The starting design was an 80-residue minibinder that lay with one strand along a strand of its target, the 4-hydroxybenzoyl-CoA thioesterase of an Acidobacteriota bacterium, and with its first helix against the neighbouring surface. Every structure and outcome described here was computed rather than measured.

Target sequence: MTDDFYRVNVRVHWADTDAAGVVWFGNFLRFFEEAEDELFRALGRTRMELIEDFGILMPRAEASCRFRSPARAEEVLEIGIAVESITDRRIAYKFEARERDTRRLVCEGAYRVACVSQKTFKATEFPAKLRGLFKRMDELVTAQRQDKSERGAGWA

Starting binder sequence: MTEEERAVAAEAKRFLRFAVRSGYIFADPEGVEPTVREVGNSTIADFEFPDGSTFRFTKSIDPETGDVELSIRFDADSEN

In silico complex, binder last:
Amino acid sequence: MTDDFYRVNVRVHWADTDAAGVVWFGNFLRFFEEAEDELFRALGRTRMELIEDFGILMPRAEASCRFRSPARAEEVLEIGIAVESITDRRIAYKFEARERDTRRLVCEGAYRVACVSQKTFKATEFPAKLRGLFKRMDELVTAQRQDKSERGAGWA
Amino acid sequence: MTEEERAVAAEAKRFLRFAVRSGYIFADPEGVEPTVREVGNSTIADFEFPDGSTFRFTKSIDPETGDVELSIRFDADSEN
């Protein structure tokens, strides 16, 4: 189910906020990138290892954030990442940010990621082995949800 | 250019710089100025670079809720 999120907590630091005490919109794009990095780590890879192993760059061709409510310093945001689609040339992610305790929706986001050869700096296709890794993301999301449900039920 | 369009152009340039710094796109942000236009509830700033690539910043405000959507899109030259 492509709408199921893998979830990562990010604490909002004072440096992430503007003079009004709320997170600047550009920092949500960084929070979404952090969630993607943590997803790769959960799959056993760092972003650098992916780049080096496959000789590619993964630039963001598109990014968006719909701001629903403000976030402030010291709040913990639960960032959800889900794979909306994978093609030979694009990965589309969906994101959401919710305050951890109240579940208040802070923003929704999306990335479209392209593939560029490090050698030629031209658009290219994602290697099949890398595309296979992204297909395992659904299993990882399912496992995270199962673990949280079982541990929560055992503790409550 | 109106005061409001000038403000959106400045905001768009800030996002372009952020995108370049963060490695989201490869472009020179200081050599270009955007063309700004309004479409419905959206204000669009388009940058065109010497190599033919483009960067688009869109700001949309829902008139009923005040909800803000910001989006960026980078289209590299597809003739590789």
């Amino acid at each position: 189910m492509t709408d199921d999120f893998y979830r990562v907590n990010v604490r909002v630091h004072w440096a992430d906020t503007d003079a009004a005490g709320v997170v600047w919109f550009g920092n949500f794009l960084r929070f979404f990138e952090e969630a993607e990095d943590e997803l790769f780590r959960a799959l056993g890879r760092t972003r650098m290892e992916l780049i080096e192993d496959f000789g590619i760059l993964m630039p963001r061709a598109e990014a968006s954030c719909r701001f629903r409510s403000p976030a402030r310093a010291e709040e913990v945001l639960e960032i959800g990442i889900a794979v909306e689609s994978i093609t030979d040339r694009r990965i589309a992610y969906k994101f959401e940010a919710r305050e951890r305790d109240t579940r208040r929706l802070v923003c929704e986001g999306a990335y479209r990621v392209a593939c560029v050869s490090q050698k030629t700096f031209k658009a290219t296709e994602f290697p099949a082995k890398l595309r296979g890794l992204f297909k395992r993301m659904d299993e990882l999301v399912t496992a995270q949800r199962q673990d949280k449900s079982e541990r929560g039920a055992g503790w409550a | 250019m109106t005061e409001e369009e000038r403000a959106v152009a400045a905001e768009a340039k800030r996002f372009l710089r952020f995108a370049v710094r963060s490695g989201y796109i490869f472009a020179d942000p200081e050599g270009v100025e955007p063309t700004v236009r309004e479409v419905g509830n959206s204000t669009i700033a388009d940058f065109e670079f010497p190599d033919g690539s483009t960067f688009r910043f869109t700001k949309s405000i829902d008139p009923e809720t005040g909800d803000v959507e910001l989006s960026i899109r980078f289209d590299a030259d597809s003739e590789n």

In the binder's fourth strand, V68, L70, I72 and F74 formed backbone hydrogen bonds with target F67, C65, A63 and A61, respectively. Along the same strand, D67, E69 and R73 made salt bridges with target R68, R66 and E62. From the binder's first helix, R14, F15 and F18 covered a largely hydrophobic patch formed by target W24, F25, G26 and L29. Binder Y24, in the following loop, rested against target L29 and R60 and formed a hydrogen bond with E33.

Each design carried one mutation of the parent sequence, meaning the best sequence up to that point, and was judged against it. Only improvements were carried forward.

The prediction for L70→K, in the fourth strand, was a neutral change. Like leucine, the lysine lay against target F25, although its backbone hydrogen bond went to target F67 instead of C65. Lysine carries its charge at the end of a flexible hydrocarbon chain, which may have stood in for leucine against the aromatic ring.

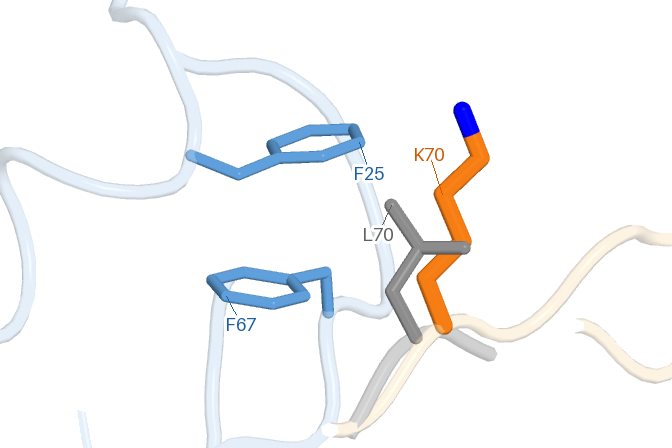
L70→K beside target F25 and F67, with the old binder laid onto the new pose, the old side chain in gray, the new one in orange and target residues in blue. Each close-up shows one of several predicted models, with close polar atoms joined by dashes; only those that persist from model to model count as bonds in the text.

F74→L, farther along that strand, likely left complex formation unaffected. The phenylalanine had shared a backbone hydrogen bond with target A61, whereas the leucine only grazed R60 and A61. This end of the strand pairing apparently tolerated some loosening.

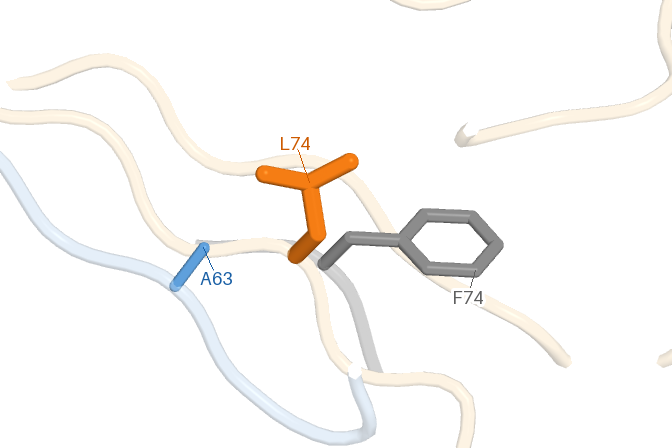
F74→L near target A63, with the old binder superimposed on the new pose.

Predicted affinity after V68→I was unchanged. The backbone hydrogen bond to target F67 persisted, while the valine's contact with target F25 was lost. Both residues are β-branched and well suited to a strand, and the result suggested that the backbone mattered more here than the side-chain contact.

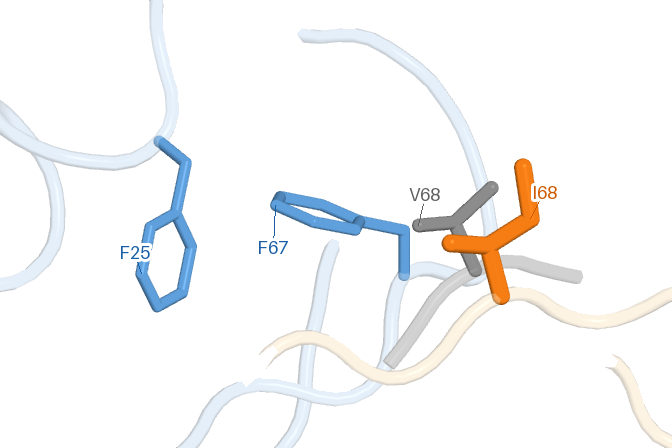
V68→I with target F25 and F67.

At the binder's C-terminus, N80→V amounted to a neutral change in the models. Neither asparagine nor valine kept a lasting contact with the target, so the added hydrophobic surface had no evident partner.

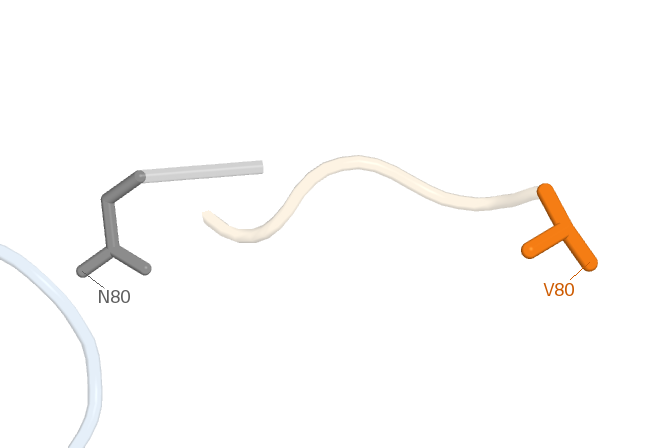
N80→V with the old binder laid onto the new pose and no target residue close enough to be drawn.

E69→I, in the fourth strand, was predicted to favor complex formation strongly, and this design became the parent sequence. The glutamate had both lain against target R66 and formed a salt bridge with it. Isoleucine kept the packing without the charge, and binder D67 now also settled against R66.

An exposed salt bridge often yields little net energy, because both partners must shed water to form it. Isoleucine can cover the hydrocarbon part of an arginine and has a strong preference for the strand conformation. Either property could have contributed to the large gain.

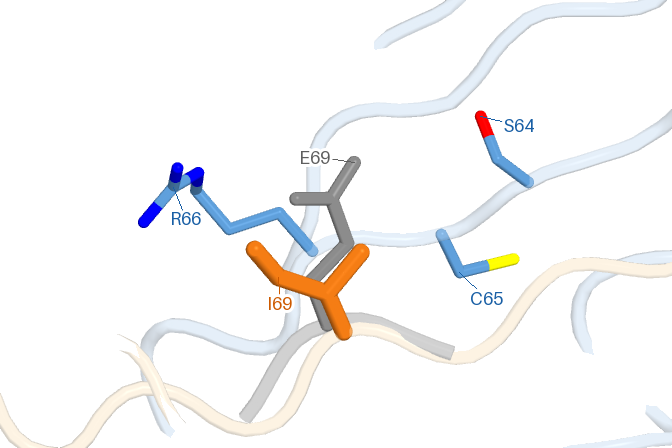
E69→I alongside target S64, C65 and R66.

Modelled affinity after F15→R, in the first helix, was reduced. In the parent sequence the phenylalanine spanned target W24, F25, G26 and L29, while the arginine reached only W24 and F25. Binder Y24 also lost its backbone hydrogen bond with target R60. A plausible cost was the placement of a charged group against a hydrophobic patch with no salt bridge to compensate.

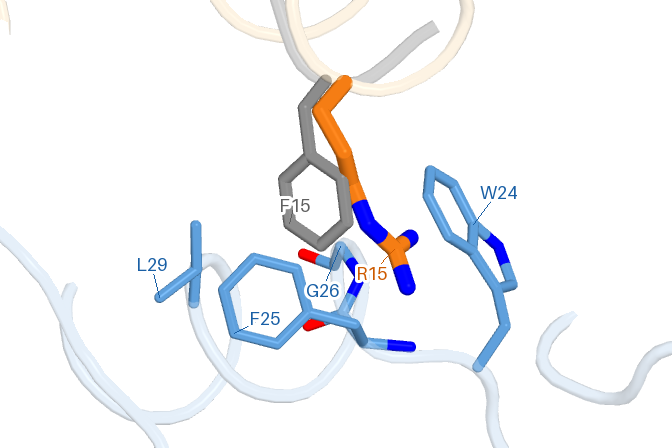
F15→R with target W24, F25, G26 and L29.

The computed result for N80→W was neutral. Where asparagine had found no stable partner, tryptophan lay against target P59, A114, V116 and A123 and made a hydrogen bond through its backbone to R90. The binder's tail could evidently reach a hydrophobic surface, but the contacts did not explain why doing so brought no gain. N80 was retained.

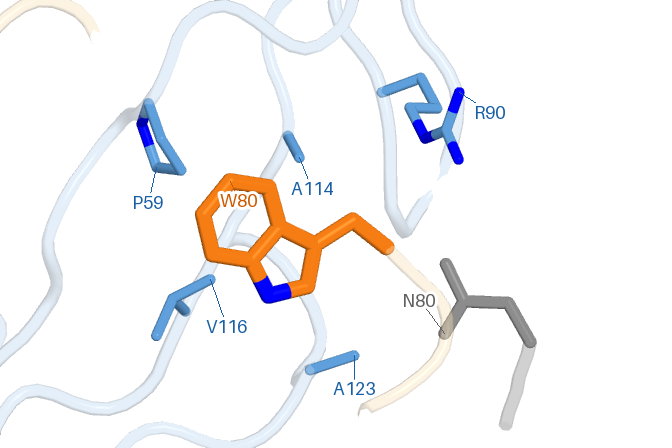
N80→W among target P59, R90, A114, V116 and A123, with the old binder overlaid on the new pose.

Y24→W, in the loop after the first helix, was expected to leave complex formation unaffected. The tyrosine had hydrogen-bonded to target E33 and the backbone of L29, touched E33 and R60, and paired its backbone with that of R60. Tryptophan preserved the bonds to E33 and R60 and lay against target L29, E33, R60 and Y111. The site seemed to have room for a larger ring without rewarding it.

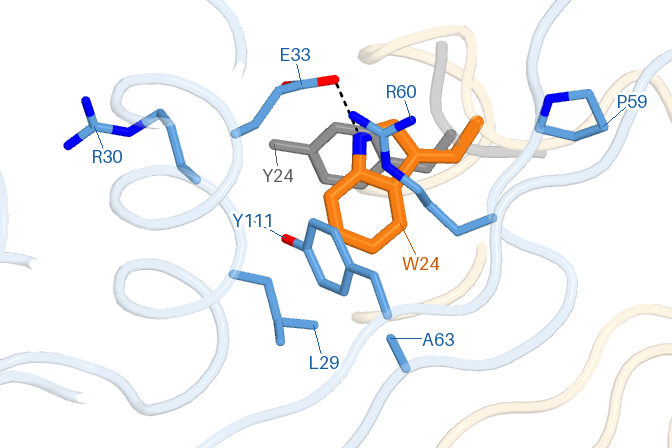
Binder Y24→W with nearby target residues, including L29, E33, R60 and Y111.

Predicted affinity after L70→S was greatly reduced. The leucine had contacted both target F25 and F67. Serine still touched F25 and kept the backbone hydrogen bond with C65, but neither it nor binder V68 now packed against F67. Since the backbone bond survived, the likely fault was a side chain too short and polar to cover these rings, a task the longer lysine had apparently managed well enough.

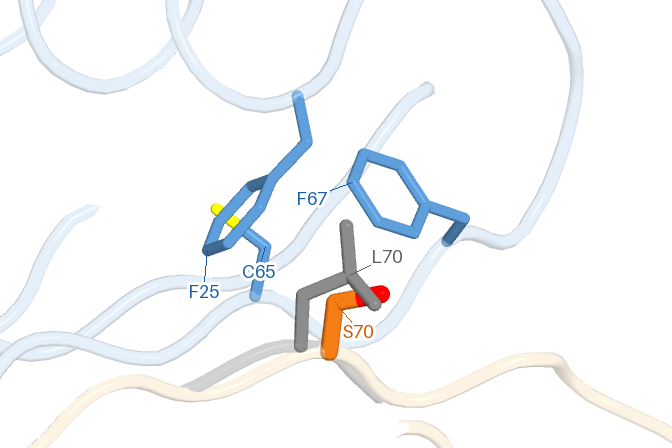
L70→S with target F25, C65 and F67.

For Y24→F, the models indicated a neutral change. Removing the hydroxyl removed the hydrogen bonds to target E33 and L29, while the ring rested against L29, R60 and Y111 and the backbone bond to R60 remained. Tyrosine, tryptophan and phenylalanine fared alike, suggesting that an aromatic ring and the backbone contact were sufficient here.

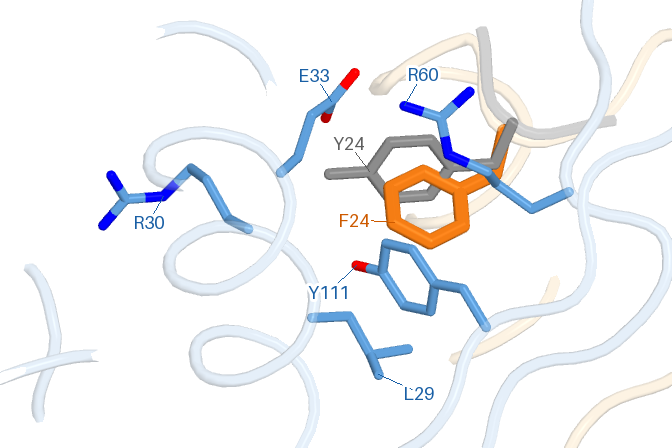
Binder Y24→F with target L29, R30, E33, R60 and Y111.

F15→L likely favored complex formation, according to the prediction, and it joined E69→I in the parent sequence. Leucine kept the contacts with target W24 and F25 and gave up those with G26 and L29, while binder E11 gained a hydrogen bond to target W24.

Arginine at this position had touched the same target residues and fared worse, so the reach of the side chain alone could not account for either result. A compact, uncharged residue may have let the helix sit more comfortably on the aromatic patch, with the E11 bond as a possible further benefit.

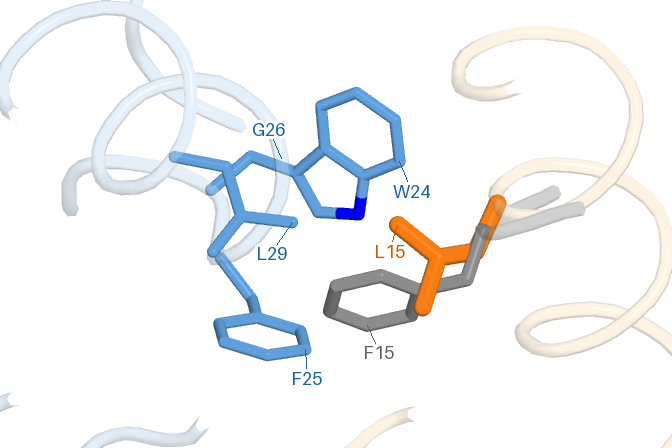
F15→L with target W24, F25, G26 and L29.

Computed affinity after D67→R, in the fourth strand, was reduced. The aspartate had formed salt bridges with target R66 and R68, whereas the arginine made only glancing contact with target R68 and S69. The binder shifted on the target. Its Y24 lost the hydrogen bond to E33 and the packing against R60 and came to rest on R30, while its L70 gained a backbone bond with F67. Replacing an attraction with a repulsion beside the target's arginines probably caused both the shift and the setback.

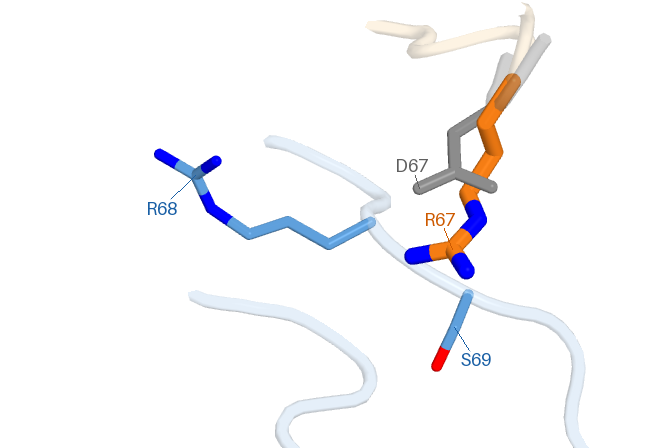
D67→R near target R68 and S69, with the old binder laid onto the new pose.

The prediction for L70→R was a setback. Arginine retained the leucine's contacts with target F25 and F67 and its backbone bond with C65, so the contacts alone offered no explanation. Charge was not an adequate explanation either, since lysine had been tolerated, albeit in an earlier parent sequence. The broader guanidinium group may have been harder to accommodate at this site.

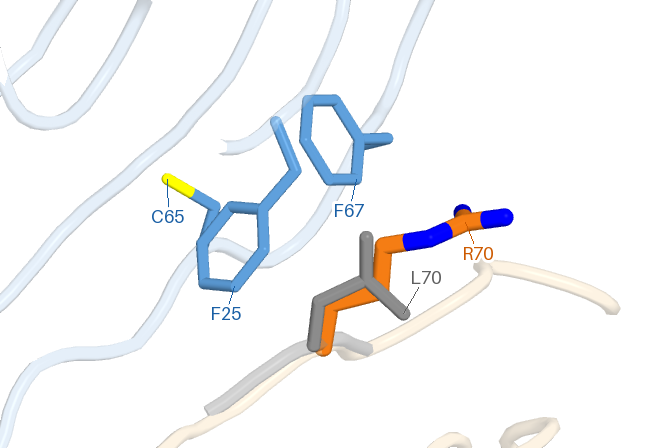
L70→R with target F25, C65 and F67.

At the next strand position, S71→R was predicted to leave complex formation unaffected. Both side chains touched target S64, and the longer one found no new partner. Elsewhere, binder Y24 lost contact with target L29. Neighbouring side chains in a strand point to opposite faces, which may be why arginine was tolerated here but not at position 70.

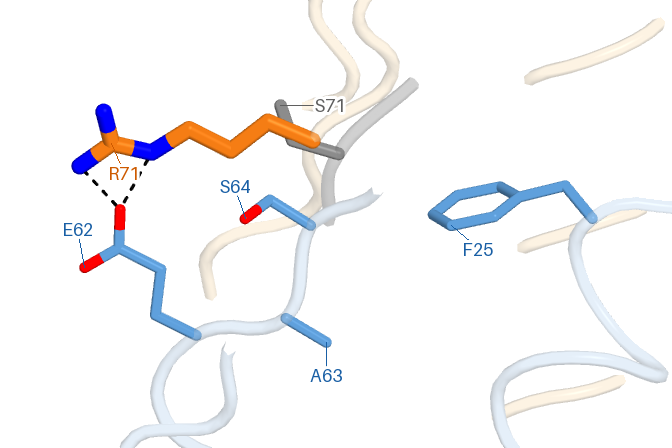
S71→R with target F25, E62, A63 and S64.

Modelled affinity after E79→L, in the binder's tail, was improved, and the mutation was carried forward. The glutamate had made no persistent contact. Leucine settled onto target P59, A61 and A114, and its backbone formed a hydrogen bond to R90. Its neighbours engaged as well, binder S78 pairing its backbone with target A123 and binder N80 bonding to R90. Farther away, target L29 exchanged its contact with binder Y24 for one with F18.

The leucine probably anchored a loose tail on a hydrophobic patch poorly suited to glutamate. Tryptophan at position 80 had reached much the same patch without benefit, so the position or shape of the anchor seemed to matter.

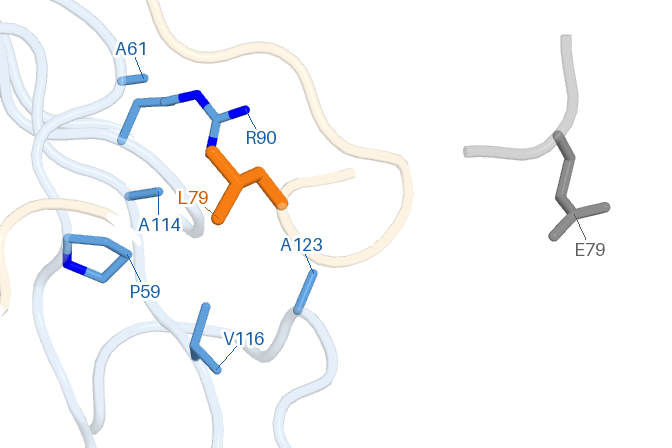
E79→L among target P59, A61, R90, A114, V116 and A123, with the old binder superimposed on the new pose.

S22→R, in the first helix, was computed to be a neutral change. The serine had no regular partner, while the arginine lay against target R30 and formed a salt bridge with E33. Binder F18 lost its contact with target L29. That loss, or the nearness of the positively charged R30, may have offset whatever the salt bridge supplied.

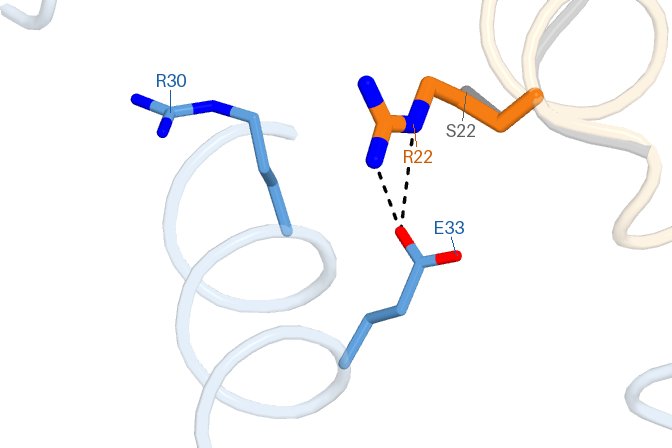
S22→R with target R30 and E33.

In the models, V68→E left complex formation essentially unaffected. The backbone hydrogen bond with target F67 was again preserved. Binder D62 gained packing against target R66, and binder N80 lost its bond to R90. That valine, isoleucine and glutamate all served supported the view that this position acted mainly through its backbone.

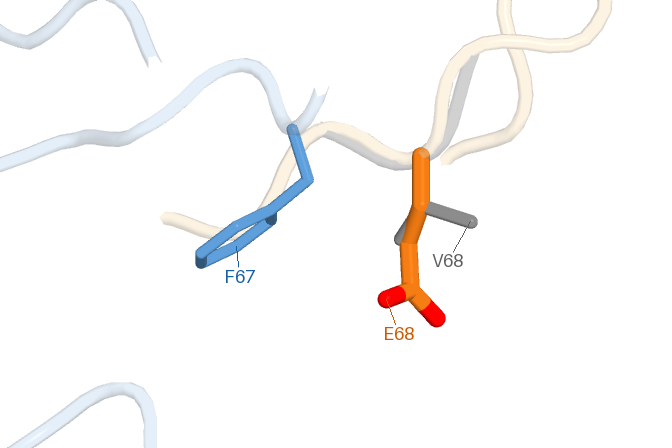
V68→E beside target F67.

Predicted affinity after L79→I was unchanged, and leucine stayed. Isoleucine reproduced the contacts with target P59, A61 and A114 and the backbone bond to R90, and it also reached V116. The patch appeared to accept either branching pattern in an aliphatic side chain of this size.

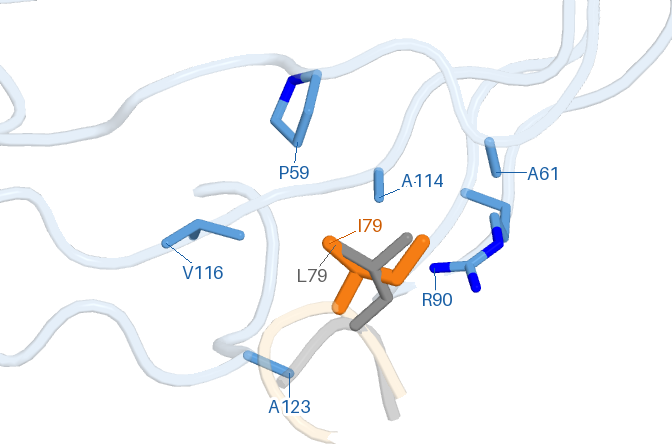
L79→I among target P59, A61, R90, A114, V116 and A123.

The best design overall combined E69→I, F15→L and E79→L. It was predicted to be far better than the starting design, and its interface was modelled with confidence.

Final binder sequence: MTEEERAVAAEAKRLLRFAVRSGYIFADPEGVEPTVREVGNSTIADFEFPDGSTFRFTKSIDPETGDVILSIRFDADSLN

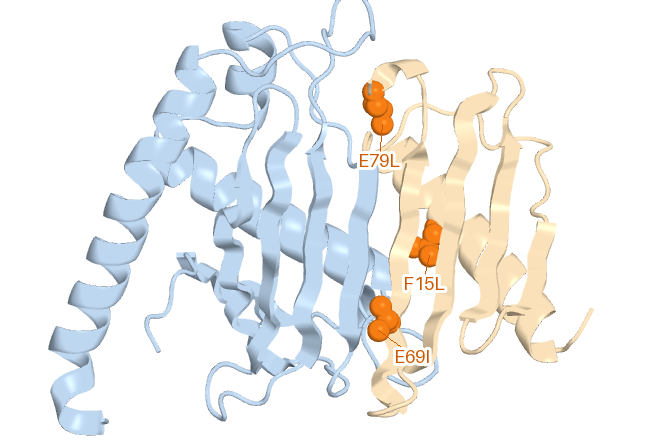
The final complex, with the target in pale blue, the binder in pale orange and the side chains that differ from the start shown as orange spheres.

Taken together, the predictions favored a binder that paired its backbone with the target strand from A61 to F67 and set nonpolar side chains on the surfaces around it. On the binder's strand, they favored isoleucine over glutamate at position 69, against target R66, along with leucine at 70, against F25 and F67, and an acidic residue at 67, beside R66 and R68. Away from the strand, they favored leucine at binder position 15, on target W24 and F25, and leucine or isoleucine at 79, on P59, A61 and A114. Any of the aromatic residues tried served at binder position 24, beside target R60, and positions 22, 68, 71, 74 and 80 tolerated the substitutions made there.

The choices to avoid were serine at binder position 70, above all, and arginine at 15, 67 or 70. An added salt bridge or a wider spread of contacts did not by itself raise predicted affinity. Each gain came from a medium-sized aliphatic side chain at a position that suited it.